A phenylalanine sits on a loop of the target, a DUF3168 domain-containing protein, beside strands that mix nonpolar and charged side chains. That surface is the site for a 76-residue helical minibinder.

Target sequence: MIDDPYKFIRDILIKSPDVTKLVPASNIKNLVIPEELKTKPPYIRISVIGTPDVEFGDGEIHASGIHFQIDIWQQNGLMTTGNIIKRLLKANGINFVDSLEPHTERITDYVSLYRDARRYYYAYELDEKDIY

Starting binder: MSERERIRAYIREQAERILRRLEADEDVDDDIREVVRYSARLGDYRLTAYLMVFLAFGGERAKRALIRMLRRYLAQ

This is the structural model for those sequences.
Amino acid sequence: MIDDPYKFIRDILIKSPDVTKLVPASNIKNLVIPEELKTKPPYIRISVIGTPDVEFGDGEIHASGIHFQIDIWQQNGLMTTGNIIKRLLKANGINFVDSLEPHTERITDYVSLYRDARRYYYAYELDEKDIY
Amino acid sequence: MSERERIRAYIREQAERILRRLEADEDVDDDIREVVRYSARLGDYRLTAYLMVFLAFGGERAKRALIRMLRRYLAQ
Repeated sequence: MIDDPYKFIRDILIKSPDVTKLVPASNIKNLVIPEELKTKPPYIRISVIGTPDVEFGDGEIHASGIHFQIDIWQQNGLMTTGNIIKRLLKANGINFVDSLEPHTERITDYVSLYRDARRYYYAYELDEKDIY
Repeated sequence: MSERERIRAYIREQAERILRRLEADEDVDDDIREVVRYSARLGDYRLTAYLMVFLAFGGERAKRALIRMLRRYLAQ
């Protein structure tokens, strides 16, 4: 069982130079973007939505999951960073679920940023010791 | 009919299609990915989790398990 879902996802992102060249590791945050960072794109928020345990096939498969969202705030509307992360997560066995409609958000009276928001799911089989 | 009720009806319709296609030994991965988008939008995390486990594991064991789950879902 994965003890810290946020750290698990964050570690995948920060190990990729392709990601950290675009978004510094210090700009990747858990749930809350600090006020001082909000006007300094690009930055990423990782939001864990749930970690369901699943018995599939009347107990044949005991699995757990990490359902999460990655938000990217950036100055332009390019999908490059989002697509790099999507490919990286797929290479790590993490499936894309859905994109929220991309849009601009007003951060302050003078700053508006483009937001790319995507949801993902990582399913993994539990070892016998973690099944209860 | 509300948007949530429309999405539920669509999911149920697609679940019937998926069950039929599984029983006909057809590939359902794209059908599953379509349904997952809608179940996730509803916040139906349990259904989403079952579908994502199927996509991750695959194989005959997972196929039999999915058929069984869909039959229960549709019997509701």

Every structure and outcome here is computed, with no affinity measured. Each variant is built on and compared with the current lead, initially the starting binder. Residues belong to the binder unless marked as the target's.

## Variant 1: Ala56

Q: I'm curious: does p.Ala56Gly give a firmer predicted hold on the target?

A: No, a weaker one. Ala56, in helix 3, grazes target Ala123, and with glycine the binder cannot be placed reliably. Glycine's flexibility may destabilize the helix.

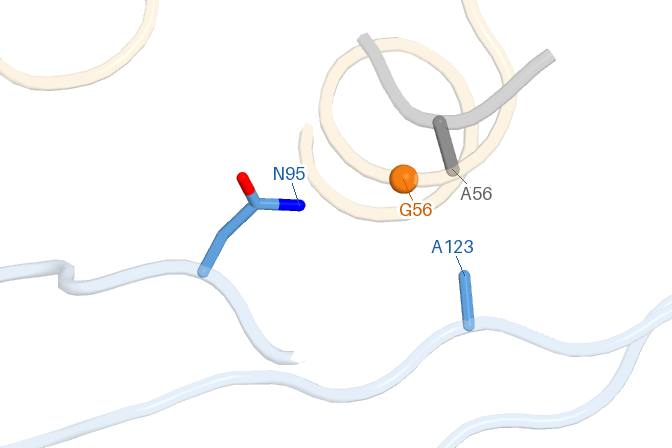
The p.Ala56Gly site, with the old side chain gray, the new residue orange, and target Asn95 and Ala123 blue. Only one of the repeated predictions is pictured each time, with dashes for its possible hydrogen bonds; the description keeps to bonds found in a majority of the models.

## Variant 2: Arg37 and Val53

Q: Could p.Arg37Tyr with p.Val53Lys weaken the modelled interaction?

A: Yes, greatly. Arg37 in helix 2 lies against target Asp98, while Val53 in helix 3 nestles among target Val54, Phe56 and Ala63. The variant has no dependable bound arrangement. Burying lysine's charge in that nonpolar patch is a plausible cause, though neither mutation is tested alone.

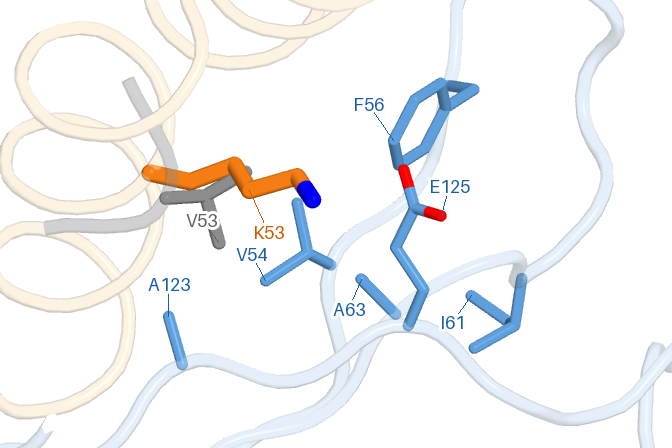
p.Val53Lys with target Val54, Phe56 and Ala63.

## Variant 3: Ala40 and Leu66

Q: Should I expect p.Ala40Met with p.Leu66Glu to boost binding?

A: No, expect a decline. Ala40 in helix 2 brushes target Val97 and Arg119, and Leu66 in helix 4 brushes target Phe56. The variant's placement is uncertain, so contacts cannot assign blame.

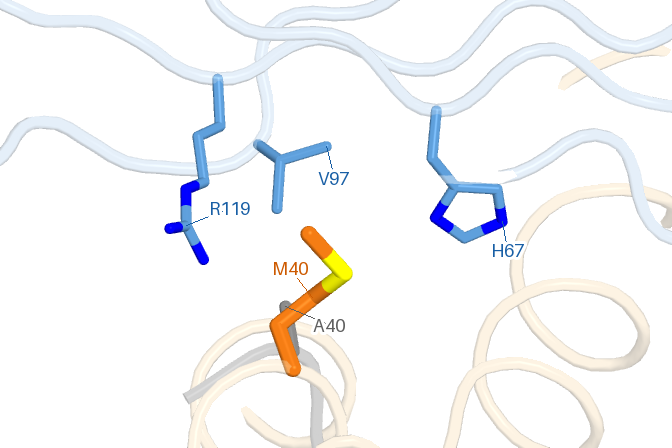
p.Ala40Met with target His67, Val97 and Arg119.

## Variant 4: Ala40

Q: Is p.Ala40Asp predicted to hold the target more firmly?

A: Yes, far more firmly, and it becomes the current lead. Where alanine hardly reaches the target, aspartate forms a salt bridge with target Arg119, hydrogen-bonds to target His67 and rests against target Val97. These gains apparently outweigh the nearby negative charge of target Asp98 and the loss of salt bridges from Arg61 and Arg72.

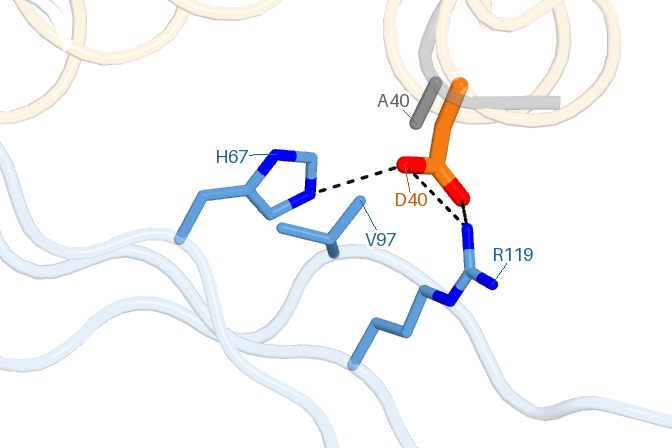
p.Ala40Asp with target His67, Val97 and Arg119.

## Variant 5: Arg46 and Ala49

Q: Could p.Arg46Val with p.Ala49Trp weaken predicted binding?

A: Yes, it likely does. Loop position 46 loses its faint contact with target Asp53. In helix 3, Trp49 keeps alanine's contacts with target Pro52 and Tyr121 and adds a hydrogen bond to target His67. The contacts alone don't explain the decline.

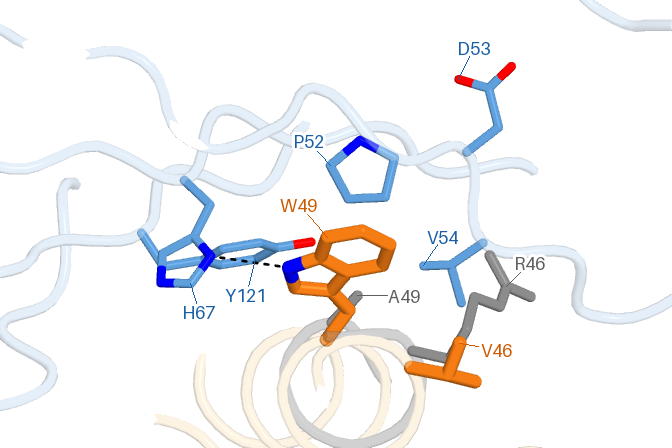
p.Ala49Trp and p.Arg46Val with target Pro52, Asp53, His67 and Tyr121.

## Variant 6: Ala49

Q: Should I expect stronger binding from p.Ala49Leu?

A: No, expect a steep decline. Leucine reaches target Val54 as well as Pro52 and Tyr121, but the binder's Val53 leaves target Ala63. Extra bulk may shift how helix 3 sits.

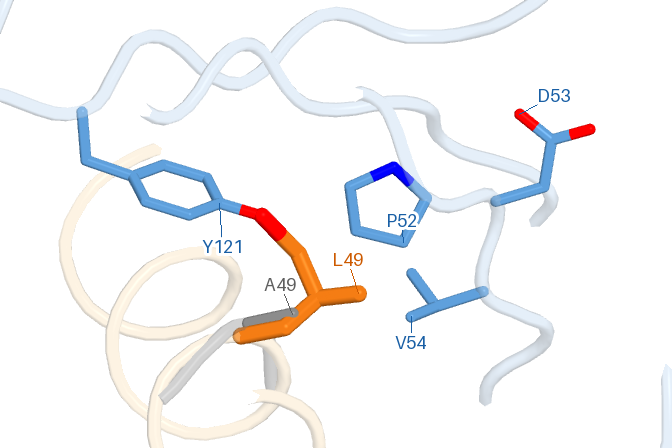
p.Ala49Leu with target Pro52, Val54 and Tyr121.

## Variant 7: Val36 and Asp40

Q: Do p.Val36Pro and p.Asp40Tyr tighten the modelled grip?

A: No, they loosen it greatly. Position 36 nearly loses target Val97. Tyr40 lies against target Ile49, His67, Val97 and Arg119 and hydrogen-bonds to the backbone of target Phe68, but gives up aspartate's salt bridge and hydrogen bond. That loss, proline's disruption of helix 2, or both could be responsible.

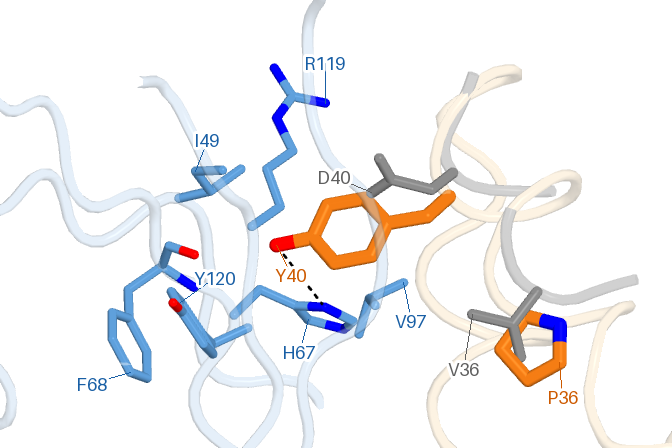
p.Asp40Tyr and p.Val36Pro with target His67, Phe68, Val97 and Arg119.

## Variant 8: Ala49

Q: Could p.Ala49Tyr weaken the computed interaction?

A: Yes, it likely does. Tyrosine retains target Pro52 and Tyr121 and hydrogen-bonds to target His67, while Asp40 loses its own bond to that histidine and Tyr45 leaves target Ile49. The new bond seems to come at its neighbors' expense.

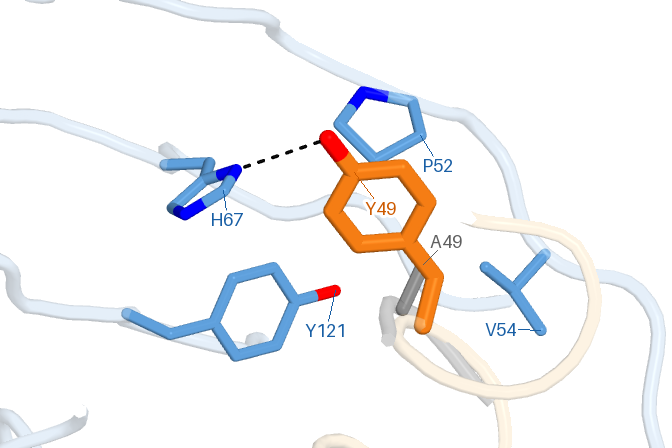
p.Ala49Tyr with target Pro52, His67 and Tyr121.

## Variant 9: Phe57 and Ala62

Q: Should I expect a boost from p.Phe57Leu with p.Ala62Thr?

A: No, expect a large drop. Phe57 in helix 3 fits against target Ala63, Ala123, Tyr124 and Glu125, a patch leucine only skims. In helix 4, Thr62 meets target Phe56 more fully than alanine does. Losing the broad ring may matter, but this pair cannot separate the effects.

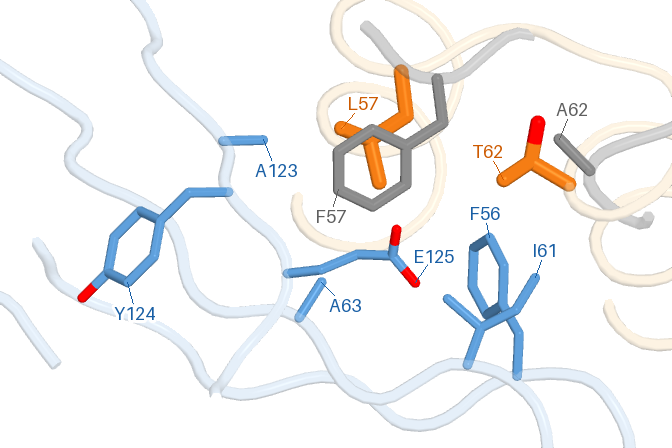
p.Phe57Leu and p.Ala62Thr with target Phe56, Ala123, Tyr124 and Glu125.

## Variant 10: Arg46

Q: Does p.Arg46His leave the target more firmly bound in the prediction?

A: No, far less firmly. The light touch on target Asp53 disappears, Asp40 leaves target Val97, and Ala49 leaves target Tyr121. Arginine's own contact seems too slight to explain so large an effect.

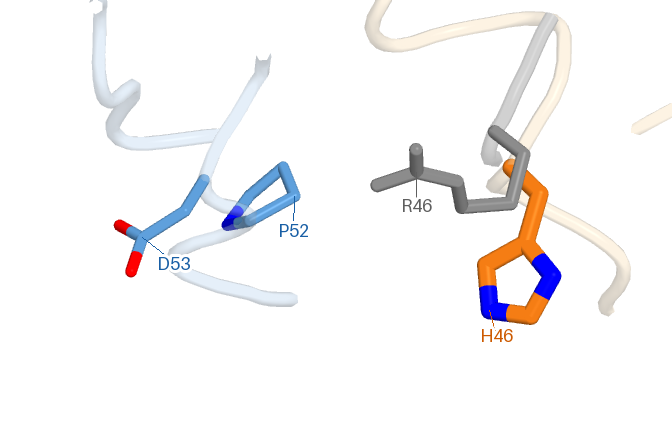
p.Arg46His with target Pro52 and Asp53.

## Variant 11: Ala62

Q: Could p.Ala62Ile weaken predicted binding?

A: Yes, severely. Alanine just grazes target Phe56, whereas isoleucine presses against target Phe56 and Ile61. Ala49 meanwhile loses target Tyr121, suggesting that the branched side chain nudges the binder out of position.

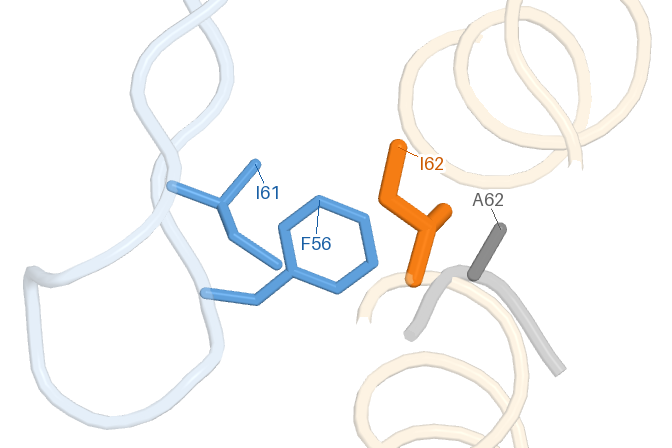
p.Ala62Ile with target Phe56 and Ile61.

## Variant 12: Ala49

Q: Should I expect p.Ala49Trp alone to boost binding?

A: No, expect a sharp decline. Tryptophan keeps target Pro52 and hydrogen-bonds to target His67, but loses target Tyr121. Asp40 also loses its bond to that histidine and its contact with target Val97. Tryptophan is therefore unfavorable even with Arg46 intact.

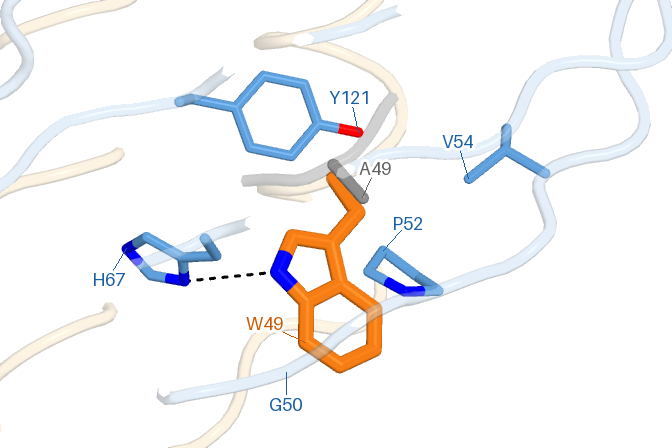
p.Ala49Trp with target Pro52, His67 and Tyr121.

## Variant 13: Ala49

Q: I wonder whether p.Ala49Phe gives a firmer modelled hold. Does it?

A: No, a much weaker one. Phenylalanine retains only target Pro52, and Asp40 again loses its bond to target His67. This ring cannot compete for a hydrogen bond, which points toward crowding.

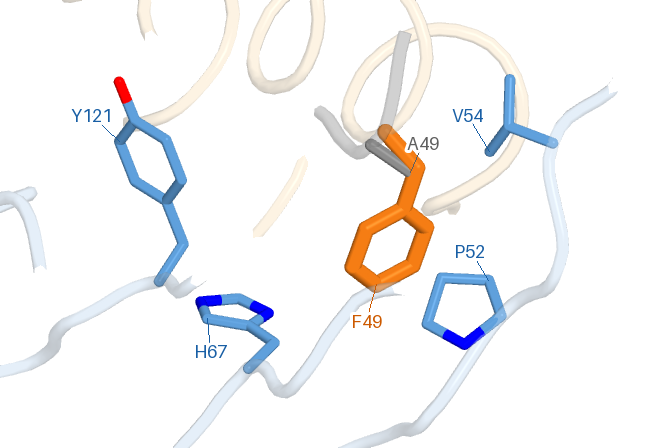
p.Ala49Phe with target Pro52, His67 and Tyr121.

## Variant 14: Ala56

Q: Could p.Ala56Ser weaken the predicted interaction?

A: Unlikely; it is expected to strengthen it, and Ser56 joins Asp40 in the current lead. Alanine only brushes target Asn95 and Ala123, while serine hydrogen-bonds to that asparagine. Arg68 also gains a salt bridge with target Asp58. A hydroxyl probably suits this spot by offering the amide a partner with little added bulk.

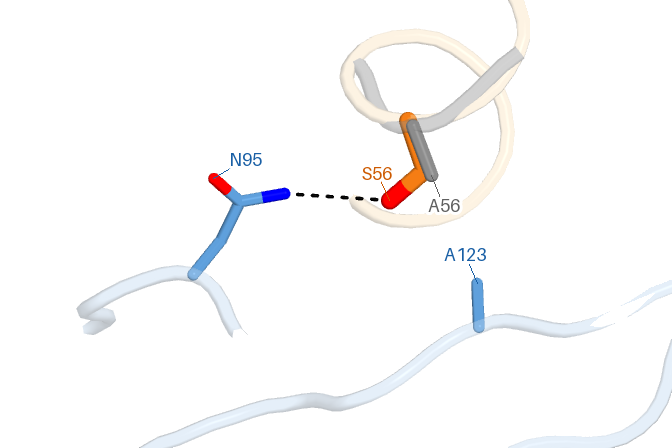
p.Ala56Ser with target Asn95 and Ala123.

## Variant 15: Ala49

Q: Should I expect p.Ala49His to improve binding?

A: No, expect a decline. Histidine keeps alanine's partners, reaches target Val54 and hydrogen-bonds to target Tyr121. However, Asp40 loses its links to target His67 and Val97, again suggesting that a larger residue here disturbs its surroundings.

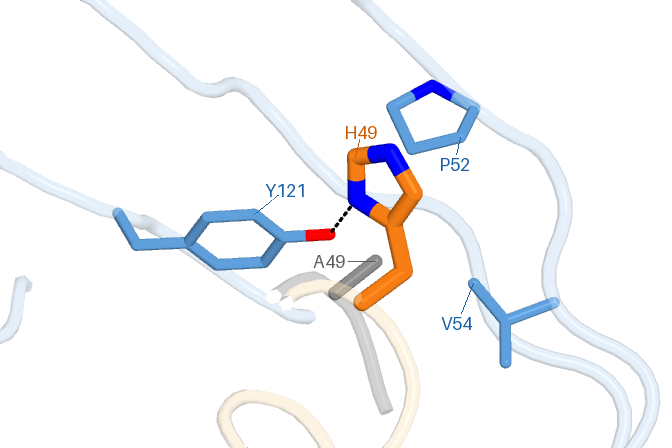
p.Ala49His with target Pro52, Val54 and Tyr121.

## Variant 16: Arg37 and Leu55

Q: Are p.Arg37Ala and p.Leu55Tyr predicted to hold the target more firmly?

A: Yes, more firmly, and both enter the current lead. Ala37 still touches target Asp98 but gives up arginine's salt bridge. In helix 3, Tyr55 rests on target Asn95, where leucine has no lasting contact. Val36, Asp40 and Thr48 gain packing against target Val97, Arg119 and Tyr121 respectively, though Ala49 and Met52 lose some. The overall fit may be better, but neither mutation can take the credit alone.

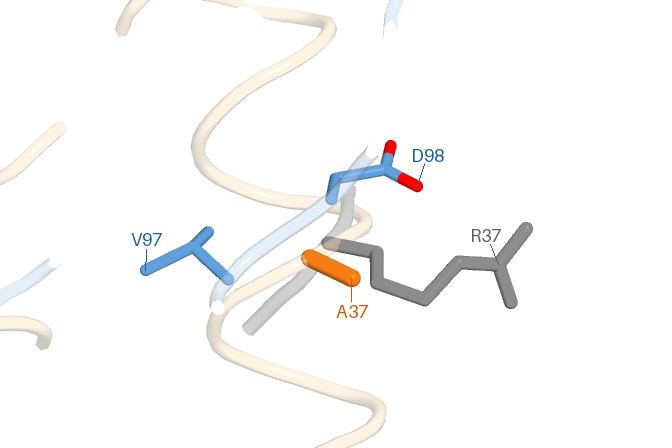
p.Arg37Ala with target Val97 and Asp98.

## Variant 17: Phe57

Q: Could p.Phe57Leu alone weaken modelled binding?

A: Yes, drastically. Phenylalanine covers target Ala123, Tyr124 and Glu125, while leucine merely grazes target Ile61 and Glu125. Asp40 also loses packing, and Arg41 loses its salt bridge with target Asp98. Leucine is nonpolar too, so the ring's reach and flat shape probably matter.

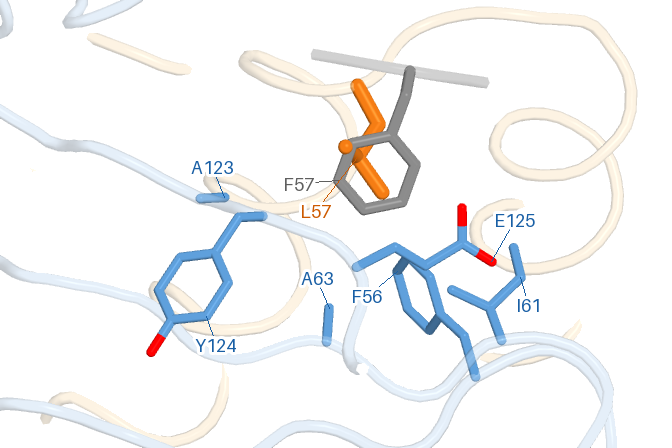
p.Phe57Leu with target Ile61, Ala123, Tyr124 and Glu125.

## What this target wants

The best design is variant 16, carrying p.Arg37Ala, p.Ala40Asp, p.Leu55Tyr and p.Ala56Ser. It is predicted to bind far better than the start, with a confidently modelled interface.

Final binder: MSERERIRAYIREQAERILRRLEADEDVDDDIREVVAYSDRLGDYRLTAYLMVFYSFGGERAKRALIRMLRRYLAQ

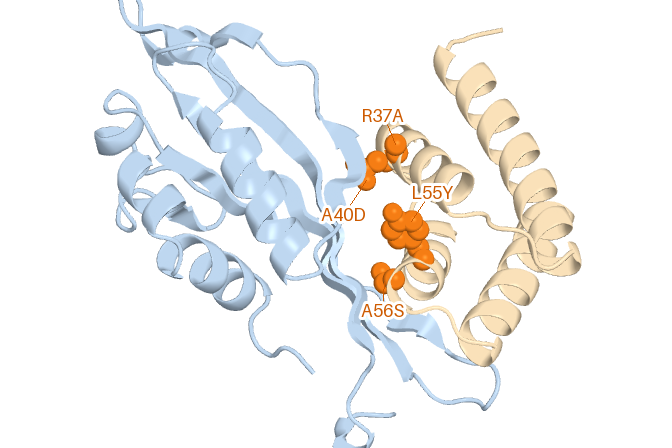
The final complex, with the target pale blue, the binder pale orange and side chains that differ from the start as orange spheres.

The predictions favor aspartate at binder position 40, paired with target Arg119 and His67, and a small hydrogen-bonding serine at 56, facing target Asn95. They favor phenylalanine at 57, across target Ala123, Tyr124 and Glu125. The best design also keeps nonpolar Val53 against target Val54, Phe56 and Ala63, while Ala37 and Tyr55 are supported only as a pair.

They disfavor bulk at Ala49 and Ala62, glycine at 56 and histidine in place of Arg46. Lysine at 53 and proline at 36 are suspect, though each appears only alongside another mutation. On this surface, a larger side chain often adds contacts of its own while predicted binding falls, so it pays to check what the rest of the interface loses.